# A nanobody against a DUF2849 protein from Neokomagataea

The target is a DUF2849 domain-containing protein from Neokomagataea, and the sequence used may be just one domain of it.

Target sequence: MKRALRVGAGEGVVITANRLLDGAIVWLAADDIWLTRMQRANVFEPEAAVERVSALQSRAQSDGVVGIYEIAVRPEETGPMPVTMRERIRAFGPTVHPQFAYTAQEGVGA

The binder is a nanobody (VHH) of 123 residues, numbered sequentially along the chain rather than by an antibody scheme.

Starting design: QVKLEESGGGSVQAGGSLRLSCAASGHISDTYIMGWFRQVPGKEREGVARILSVNGLTWYADSVRDRFTISQDNAKNTVYLQMNSLKLEDTAIYYCTLVPLSDHPHGPFKNVWGQGTQVTVSS

Predicted complex (target, then binder):
Amino acid sequence: MKRALRVGAGEGVVITANRLLDGAIVWLAADDIWLTRMQRANVFEPEAAVERVSALQSRAQSDGVVGIYEIAVRPEETGPMPVTMRERIRAFGPTVHPQFAYTAQEGVGA
Amino acid sequence: QVKLEESGGGSVQAGGSLRLSCAASGHISDTYIMGWFRQVPGKEREGVARILSVNGLTWYADSVRDRFTISQDNAKNTVYLQMNSLKLEDTAIYYCTLVPLSDHPHGPFKNVWGQGTQVTVSS
């Protein structure tokens, strides 16, 4: 897996993975609990996130997760918001059904 | 599109063994999770065993740990579930599933479920 994370001023980092049981997208919350909603994801400083991701790799089997990586987020009133369109779609949709993906959103990222 | 071909189900006496197979074909990502869920009619489905294609990391439900073993043949995109010491409560429909993972987290690959294979354990 290739990681190329840029974190801008005022941005933080959340840690995400897939649950091995069913492939569900999960985010690391406080107390190292994996949740299926990112609103309560723990937001890290970039260096702390790198250390935490490294430690979490050794726990992957017992936590039942795969593909642990960090993403950049902005703080917002409703919770952390992923910076990239790719990660916004992963977190909020449009869905796990690609035929419902918003082709109009391609203009937003241009 | 991805297709799953399941085989190996059937009837067996308690204490016996069965081996399930599931072969994936079609457009699959380089990295995926395969394995089985099972469902007793009228109950929620539950995970049984899972394996990550790239490195063989496994997960087992507590109820089957040490009795079931999942393995893979990556050249054939096939997973196997060896079920030993079968119990009456292992009777269920077993569904092979594939969950694609990739370097592109929102690629075109979809979660896939097989048609299900009946496993019946009798005393």
């Amino acid at each position: 897996m290739k990681r190329a994370l840029r974190v801008g001023a005022g941005e933080g980092v959340v840690i995400t993975a897939n649950r091995l049981l069913d492939g569900a997208i999960v985010w690391l919350a406080a107390d190292d609990i994996w949740l299926t909603r990112m609103q309560r994801a723990n937001v890290f400083e970039p260096e702390a996130a790198v250390e935490r991701v490294s430690a979490l790799q050794s726990r992957a089997q017992s936590d039942g997760v795969v593909g642990i990586y960090e993403i950049a987020v902005r703080p917002e009133e409703t919770g952390p918001m992923p910076v990239t369109m790719r990660e916004r779609i992963r977190a909020f949709g449009p869905t796990v059904h690609p035929q419902f993906a918003y082709t109009a959103q391609e203009g937003v990222g241009a | 599109q991805v297709k799953l071909e399941e085989s190996g189900g059937g009837s067996v006496q308690a204490g016996g063994s069965l081996r399930l197979s599931c072969a994936a074909s079609g457009h699959i990502s380089d990295t995926y999770i395969m394995g089985w869920f099972r469902q007793v009619p009228g109950k929620e489905r539950e995970g049984v065993a899972r394996i990550l294609s790239v490195n063989g990391l496994t997960w087992y439900a507590d109820s089957v740990r040490d009795r079931f073993t999942i393995s893979q043949d990556n050249a054939k995109n096939t997973v196997y579930l060896q079920m030993n010491s079968l119990k009456l409560e292992d009777t269920a429909i077993y569904y092979c599933t594939l969950v694609p993972l990739s370097d592109h987290p929102h690629g075109p690959f979809k979660n896939v479920w097989g048609q299900g294979t009946q496993v019946t354990v009798s005393s």

The target's site includes the stretch from Asn18 to Ile25, Ala60 and Gln61 in a helix, a loop carrying Val66, Tyr69 in a strand, and a helix bearing Arg86, Ile89 and Arg90. All structures and binding effects described here are computed by a prediction model, not measured in a laboratory. Every mutation is in the binder, and each trial builds on the best design so far.

## The binder's CDR loops

Trial 1 makes Asp103Ser and Asn111Gln in CDR3. The starting design has no reliable placement on the target, so none of its residues can be assigned a partner. The pair is predicted to weaken binding. The variant also lacks a dependable pose, leaving no contacts to explain the result.

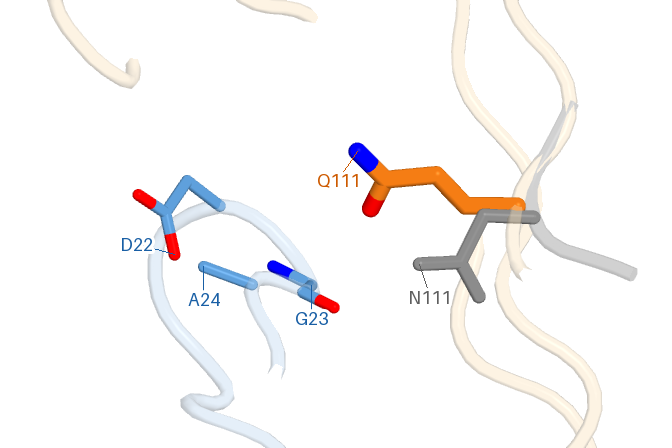
Asn111Gln near target Asp22, Gly23 and Ala24, with the old side chain gray, the new one orange and target residues blue. Throughout, dashed lines are the polar contacts of just the one model drawn; only those that persist from model to model count as bonds in the text.

Trial 2 combines Arg50Trp and Leu52Phe in CDR2 with His106Glu in CDR3. These are predicted to destabilize the complex. The model cannot say where the new aromatic rings or the acid would sit.

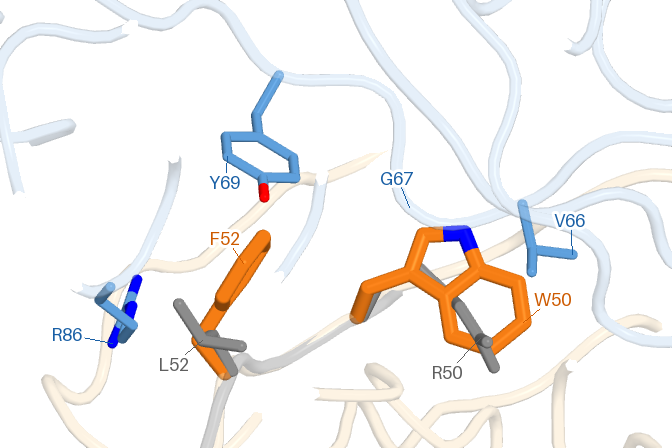
Arg50Trp and Leu52Phe with target Val66, Gly67, Tyr69 and Arg86.

Trial 3 tests Ile33Gly in CDR1 alongside Asp103Asn and Pro105Leu in CDR3. Binding is predicted to weaken, and the nanobody's position stays unresolved.

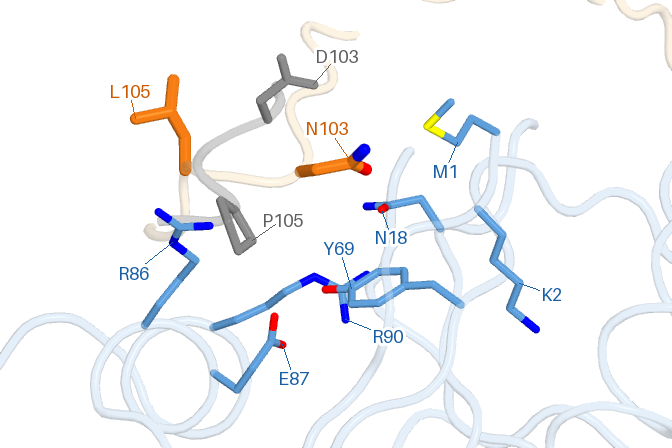
Pro105Leu and Asp103Asn with target Asn18, Tyr69, Arg86 and Arg90.

Trial 4 removes a CDR2 hydroxyl with Thr58Ala and shifts a CDR3 side chain's branch point with Leu101Ile. The prediction is a less stable complex, again without a trustworthy interface.

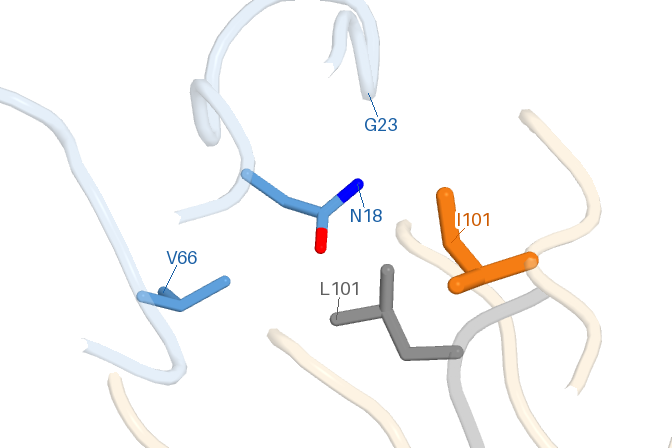
Leu101Ile with target Asn18, Gly23 and Val66.

Trial 5 shrinks CDR3 side chains through Leu101Ala and His104Thr. The combination is predicted to weaken binding, for reasons the uncertain structure cannot show.

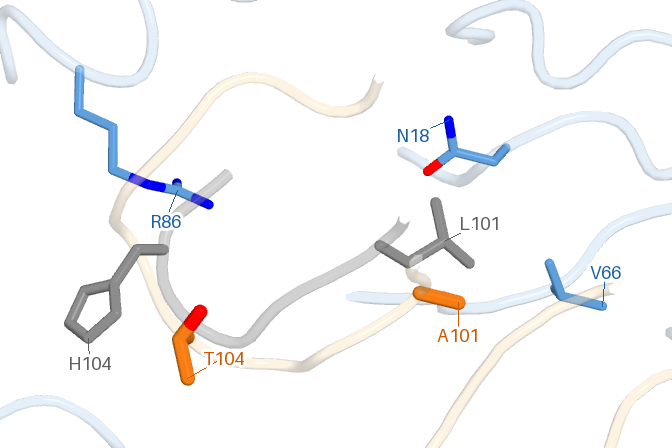
Leu101Ala and His104Thr with target Asn18, Val66 and Arg86.

Trial 6 makes CDR2 more hydrophobic with Arg50Ile and Leu52Ile. The complex is predicted to lose stability, and no convincing binding mode emerges.

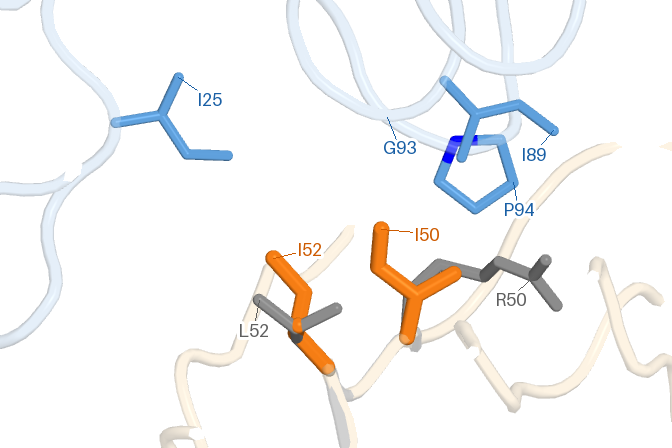
Arg50Ile and Leu52Ile with target Ile25, Ile89, Gly93 and Pro94.

Trial 7 alters CDR3 with Val99Leu, Asp103Ser and His106Phe. Weaker binding is predicted, with the placement still in doubt. The starting design remains the best design so far.

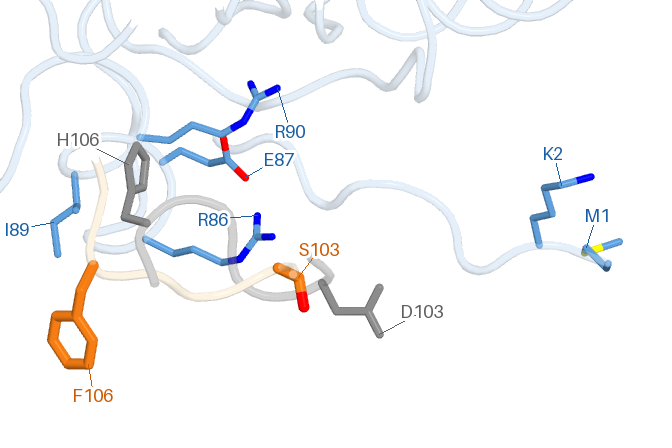
His106Phe and Asp103Ser with target Arg86, Glu87, Ile89 and Arg90.

Trial 8 introduces Val54Glu in CDR2 and Pro105Gly and Gly107Tyr in CDR3, again at positions without known partners. The set is predicted to strengthen binding greatly, and all three are carried forward. The nanobody now has a defined pose. Gly105 hydrogen bonds through its backbone to target Asn18 and Arg90, Tyr107 lies against target Ile89, and Glu54 makes no lasting contact. Replacing proline frees a backbone NH and loosens the loop, while tyrosine adds a broad packing surface. Both plausibly help CDR3 settle, though neither is tested alone.

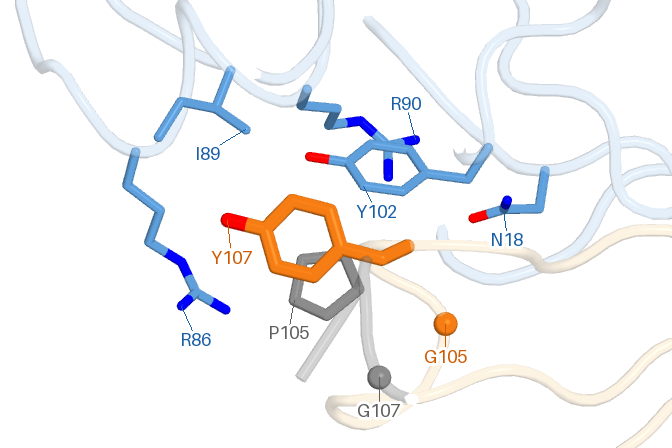
Pro105Gly and Gly107Tyr with target Asn18, Arg86, Ile89 and Arg90.

## CDR3 and the Arg86–Arg90 helix

Trial 9 makes Leu57Ile and Gly105Gln. In CDR2, Leu57 rests on target Leu20, Gln61 and Val66, while Gly105 has its backbone bonds to target Asn18 and Arg90. The pair is predicted to stabilize the complex and joins the best design so far.

The pose shifts, and Ile57 retains only target Val66. Gln105 hydrogen bonds to target Tyr69 and keeps the backbone bond to Arg90. Binder His106 trades its bonds to target Tyr69 and Arg86 for a backbone bond to Asn18. Binder Tyr107 reaches target Ile25, and binder Asp103 loses its salt bridge with target Arg86. The rearranged network may outweigh these losses.

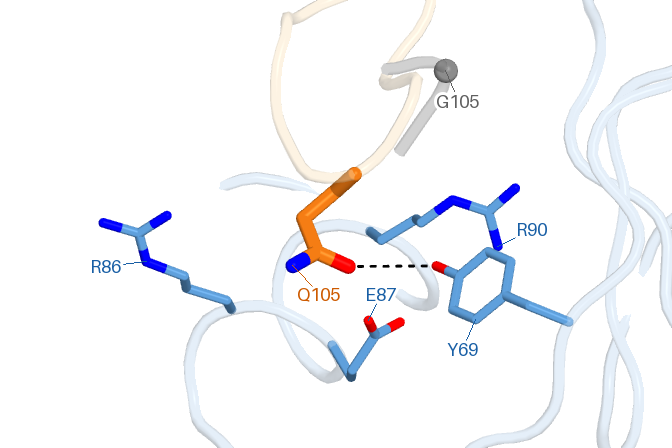
Gly105Gln with target Tyr69, Arg86, Glu87 and Arg90.

Trial 10 applies Trp59Leu, His104Gln and Gln105Trp. Trp59 in CDR2 covers target Leu20 and Leu21, His104 grazes target Arg86, and Gln105 bonds to target Tyr69 and Arg90. Binding is predicted to weaken sharply, and the model no longer places the nanobody with confidence. Leucine may cover the hydrophobic patch poorly, or tryptophan may crowd the polar site at position 105, but the effects cannot be separated.

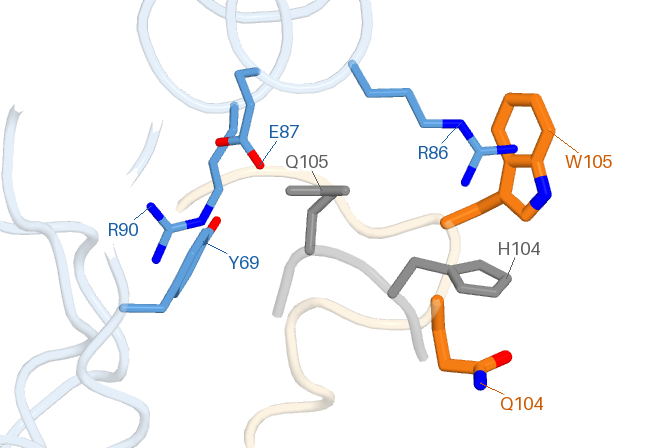
Gln105Trp and His104Gln with target Tyr69, Arg86, Glu87 and Arg90.

Trial 11 changes CDR3 with Leu101Ile, His104Met and Pro108Ala. Leu101 and His104 only brush target Asn18 and Arg86, respectively, whereas Pro108 sits against target Gly23 and Ile25. A large loss of complex stability is predicted.

In a shifted pose, Ile101 meets target Val66, and Met104 contacts target Asn18, Gly23 and Val66, with a backbone bond to Asn18. Ala108 has no stable partner. Binder Phe37 leaves target Leu21, binder Ile57 leaves Val66, and binder His106 loses its bond to Asn18. The new packing apparently cannot replace the original fit.

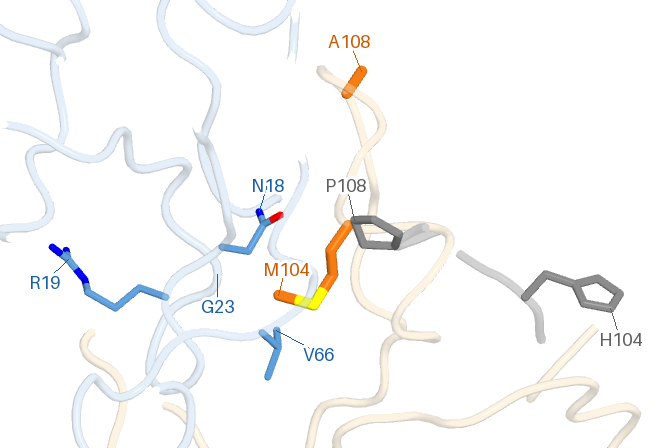
His104Met and Pro108Ala with target Asn18, Arg19, Gly23 and Val66.

## CDR2 and CDR3 around Val66 and Ile25

Trial 12 pairs Leu52His with Phe109Gln. Leu52 leans on target Val66, and Phe109 in CDR3 has no consistent target contact. Together they are predicted to strengthen binding, so both are kept. His52 still meets target Val66, and Gln109 remains unengaged. Binder Gln105 gains packing against target Ile89, while binder Thr58 loses its backbone bond to target Gln61. These small changes do not clearly explain the gain, although polar residues may suit these positions if they are partly exposed.

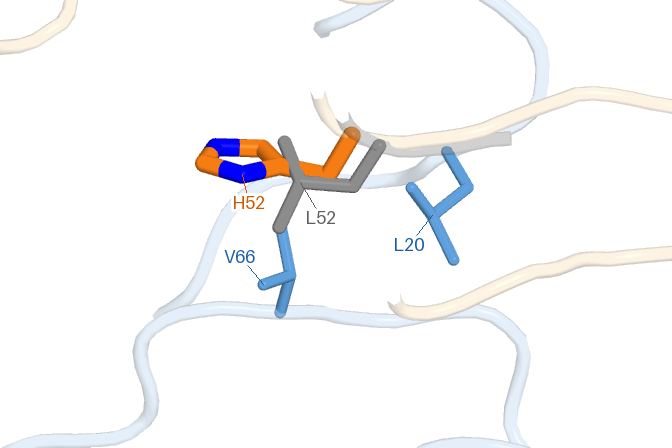
Leu52His with target Leu20 and Val66.

Trial 13 brings in Thr58Ile, His106Tyr and Pro108Leu. Thr58 hydrogen bonds to target Gln61, the His106 backbone bonds to target Asn18, and Pro108 contacts target Gly23 and Ile25. The mutations are predicted to destabilize the complex severely.

The pose moves. Ile58, lacking a hydroxyl, only skims target Leu20 and Gln61. Tyr106 packs against target Ile89 and Arg90, and Leu108 finds no steady partner. The binder's Asp103 regains its salt bridge, but its Gln105 loses packing against target Arg86 and Ile89, and its His104 loses a backbone bond to Arg86. Disruption in both loops probably contributes.

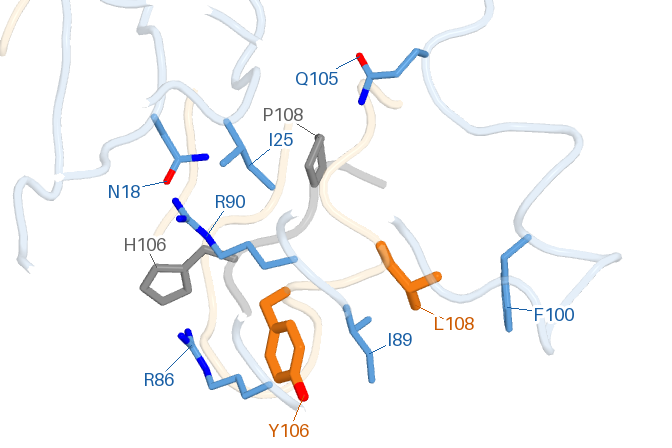
His106Tyr and Pro108Leu with target Asn18, Ile25, Arg86, Ile89 and Arg90.

Trial 14 makes Ile57Leu, Gln105Gly and Asn111Gln. Ile57 touches only target Val66. Gln105 lies along target Arg86, Ile89 and Arg90, with a backbone bond to Arg90, and Asn111 barely reaches target Val108. Stronger binding is predicted, and this becomes the best design so far.

With another shift in pose, Leu57 spreads across target Leu20, Ala60, Gln61 and Val66. The Gly105 backbone bonds to target Asn18, and Gln111 brushes target Leu21 and Asp22. Binder Thr58 recovers its backbone bond to target Gln61, binder Val99 meets target Asp22, and the Asp103 salt bridge forms. Backbone bonds from binder His104 and His106 are lost, as is Tyr107's contact with target Ile25.

Leucine's broader reach may help here, yet this trial reverses both mutations of trial 9, which was also favorable. The preferences at binder positions 57 and 105 may depend on the surrounding sequence, or Gln111 may supply the gain.

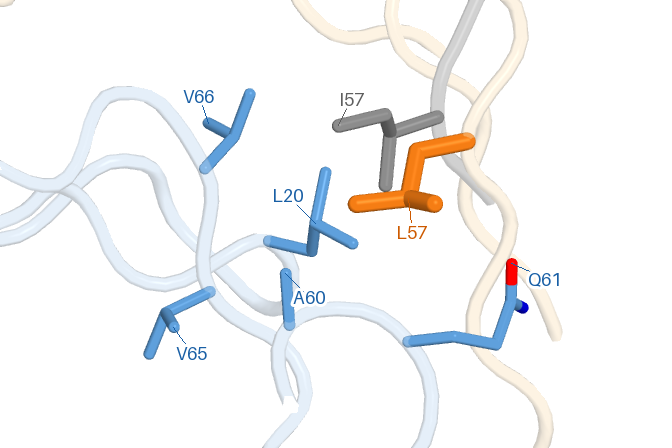
Ile57Leu with target Leu20, Ala60, Gln61, Val65 and Val66.

Trial 15 changes CDR2 with His52Leu and Asn55Met. His52 rests on target Val66, which Asn55 just grazes. The pair is predicted to weaken binding. Leu52 keeps that contact, while Met55 holds none. In CDR3, Gly105 loses its bond to target Asn18, and Tyr107 replaces His106 in bonding to the target Arg86 backbone. As in trial 12, the design with histidine at 52 fares better, though another mutation accompanies the change each time.

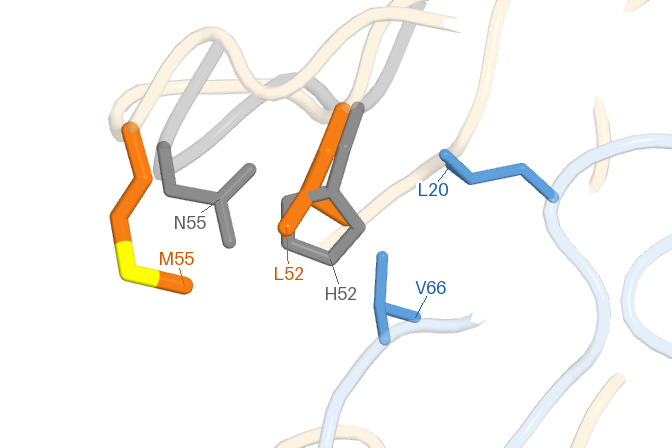
His52Leu and Asn55Met with target Leu20 and Val66.

## The contacts with Leu20, Gly23 and Gln61

Trial 16 combines Thr58Asn with Pro108Leu. Thr58 bonds to target Gln61 through both backbone and side chain, and Pro108 lies on target Gly23 and Ile25. The complex is predicted to be far less stable. Asn58 preserves the bonds to target Gln61, but Leu108 makes no persistent contact. Binder Gly105 loses its bond to target Asn18, and binder His106 loses those to target Arg86 and Arg90. With the damage concentrated in CDR3, the likelier cause is loss of the proline, whose ring may hold the loop in shape.

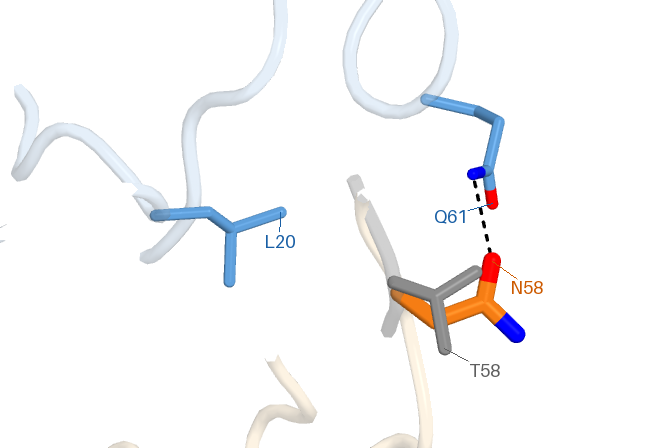
Thr58Asn with target Leu20 and Gln61.

Trial 17 tests Ile33Val with Pro108Leu. Ile33 in CDR1 contacts target Leu20, and Pro108 contacts target Gly23 and Ile25. Binding is predicted to weaken drastically, and no reliable pose remains. Every variant lacking Pro108 fares much worse, although each carries other mutations, and the shorter Val33 could contribute here.

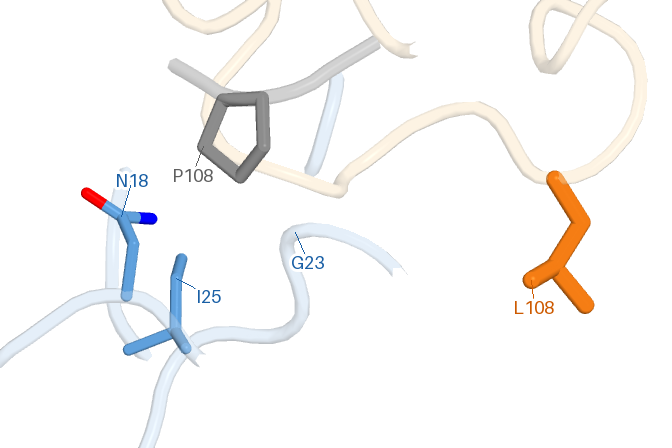
Pro108Leu with target Asn18, Gly23 and Ile25.

## The interface as a whole

The best design overall comes from trial 14. It differs from the start by Leu52His, Val54Glu, Pro105Gly, Gly107Tyr, Phe109Gln and Asn111Gln. It is predicted to bind far more strongly, with a confidently modelled interface.

Final design: QVKLEESGGGSVQAGGSLRLSCAASGHISDTYIMGWFRQVPGKEREGVARIHSENGLTWYADSVRDRFTISQDNAKNTVYLQMNSLKLEDTAIYYCTLVPLSDHGHYPQKQVWGQGTQVTVSS

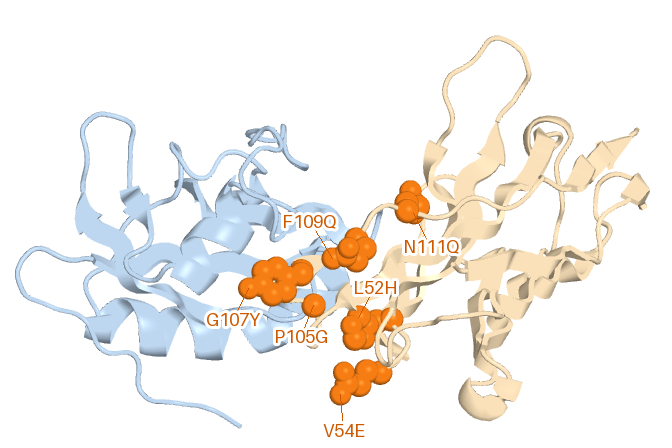
The whole final complex, with the target pale blue, the binder pale orange and side chains that differ from the start as orange spheres.

The predictions favor covering target Leu20 and Leu21 with large, mostly hydrophobic side chains, supplied by binder Ile33, Trp59 and framework Phe37. Binder Arg50 adds packing and hydrogen bonds to the backbone of those leucines. Around target Val66 and Gln61, the favored design has histidine at binder position 52, a branched hydrophobic residue at 57 and a hydrogen-bonding side chain at 58.

In CDR3, the predictions favor glycine or glutamine at 105, with a backbone free to hydrogen bond. They also favor His106 linking target Tyr69 to Arg86 and Arg90, the aromatic Tyr107 against target Ile89 and Arg90, and the compact, rigid Pro108 against target Gly23 and Ile25. Binder Asp103 complements target Arg86, although that salt bridge alone does not track the outcomes.

The clearest thing to avoid is replacing Pro108. The predictions also disfavor combinations that shrink the side chains over target Leu20 or put bulkier aromatics at binder positions 105 or 106. Because every trial changes several residues, these preferences remain inferences from mutations made together.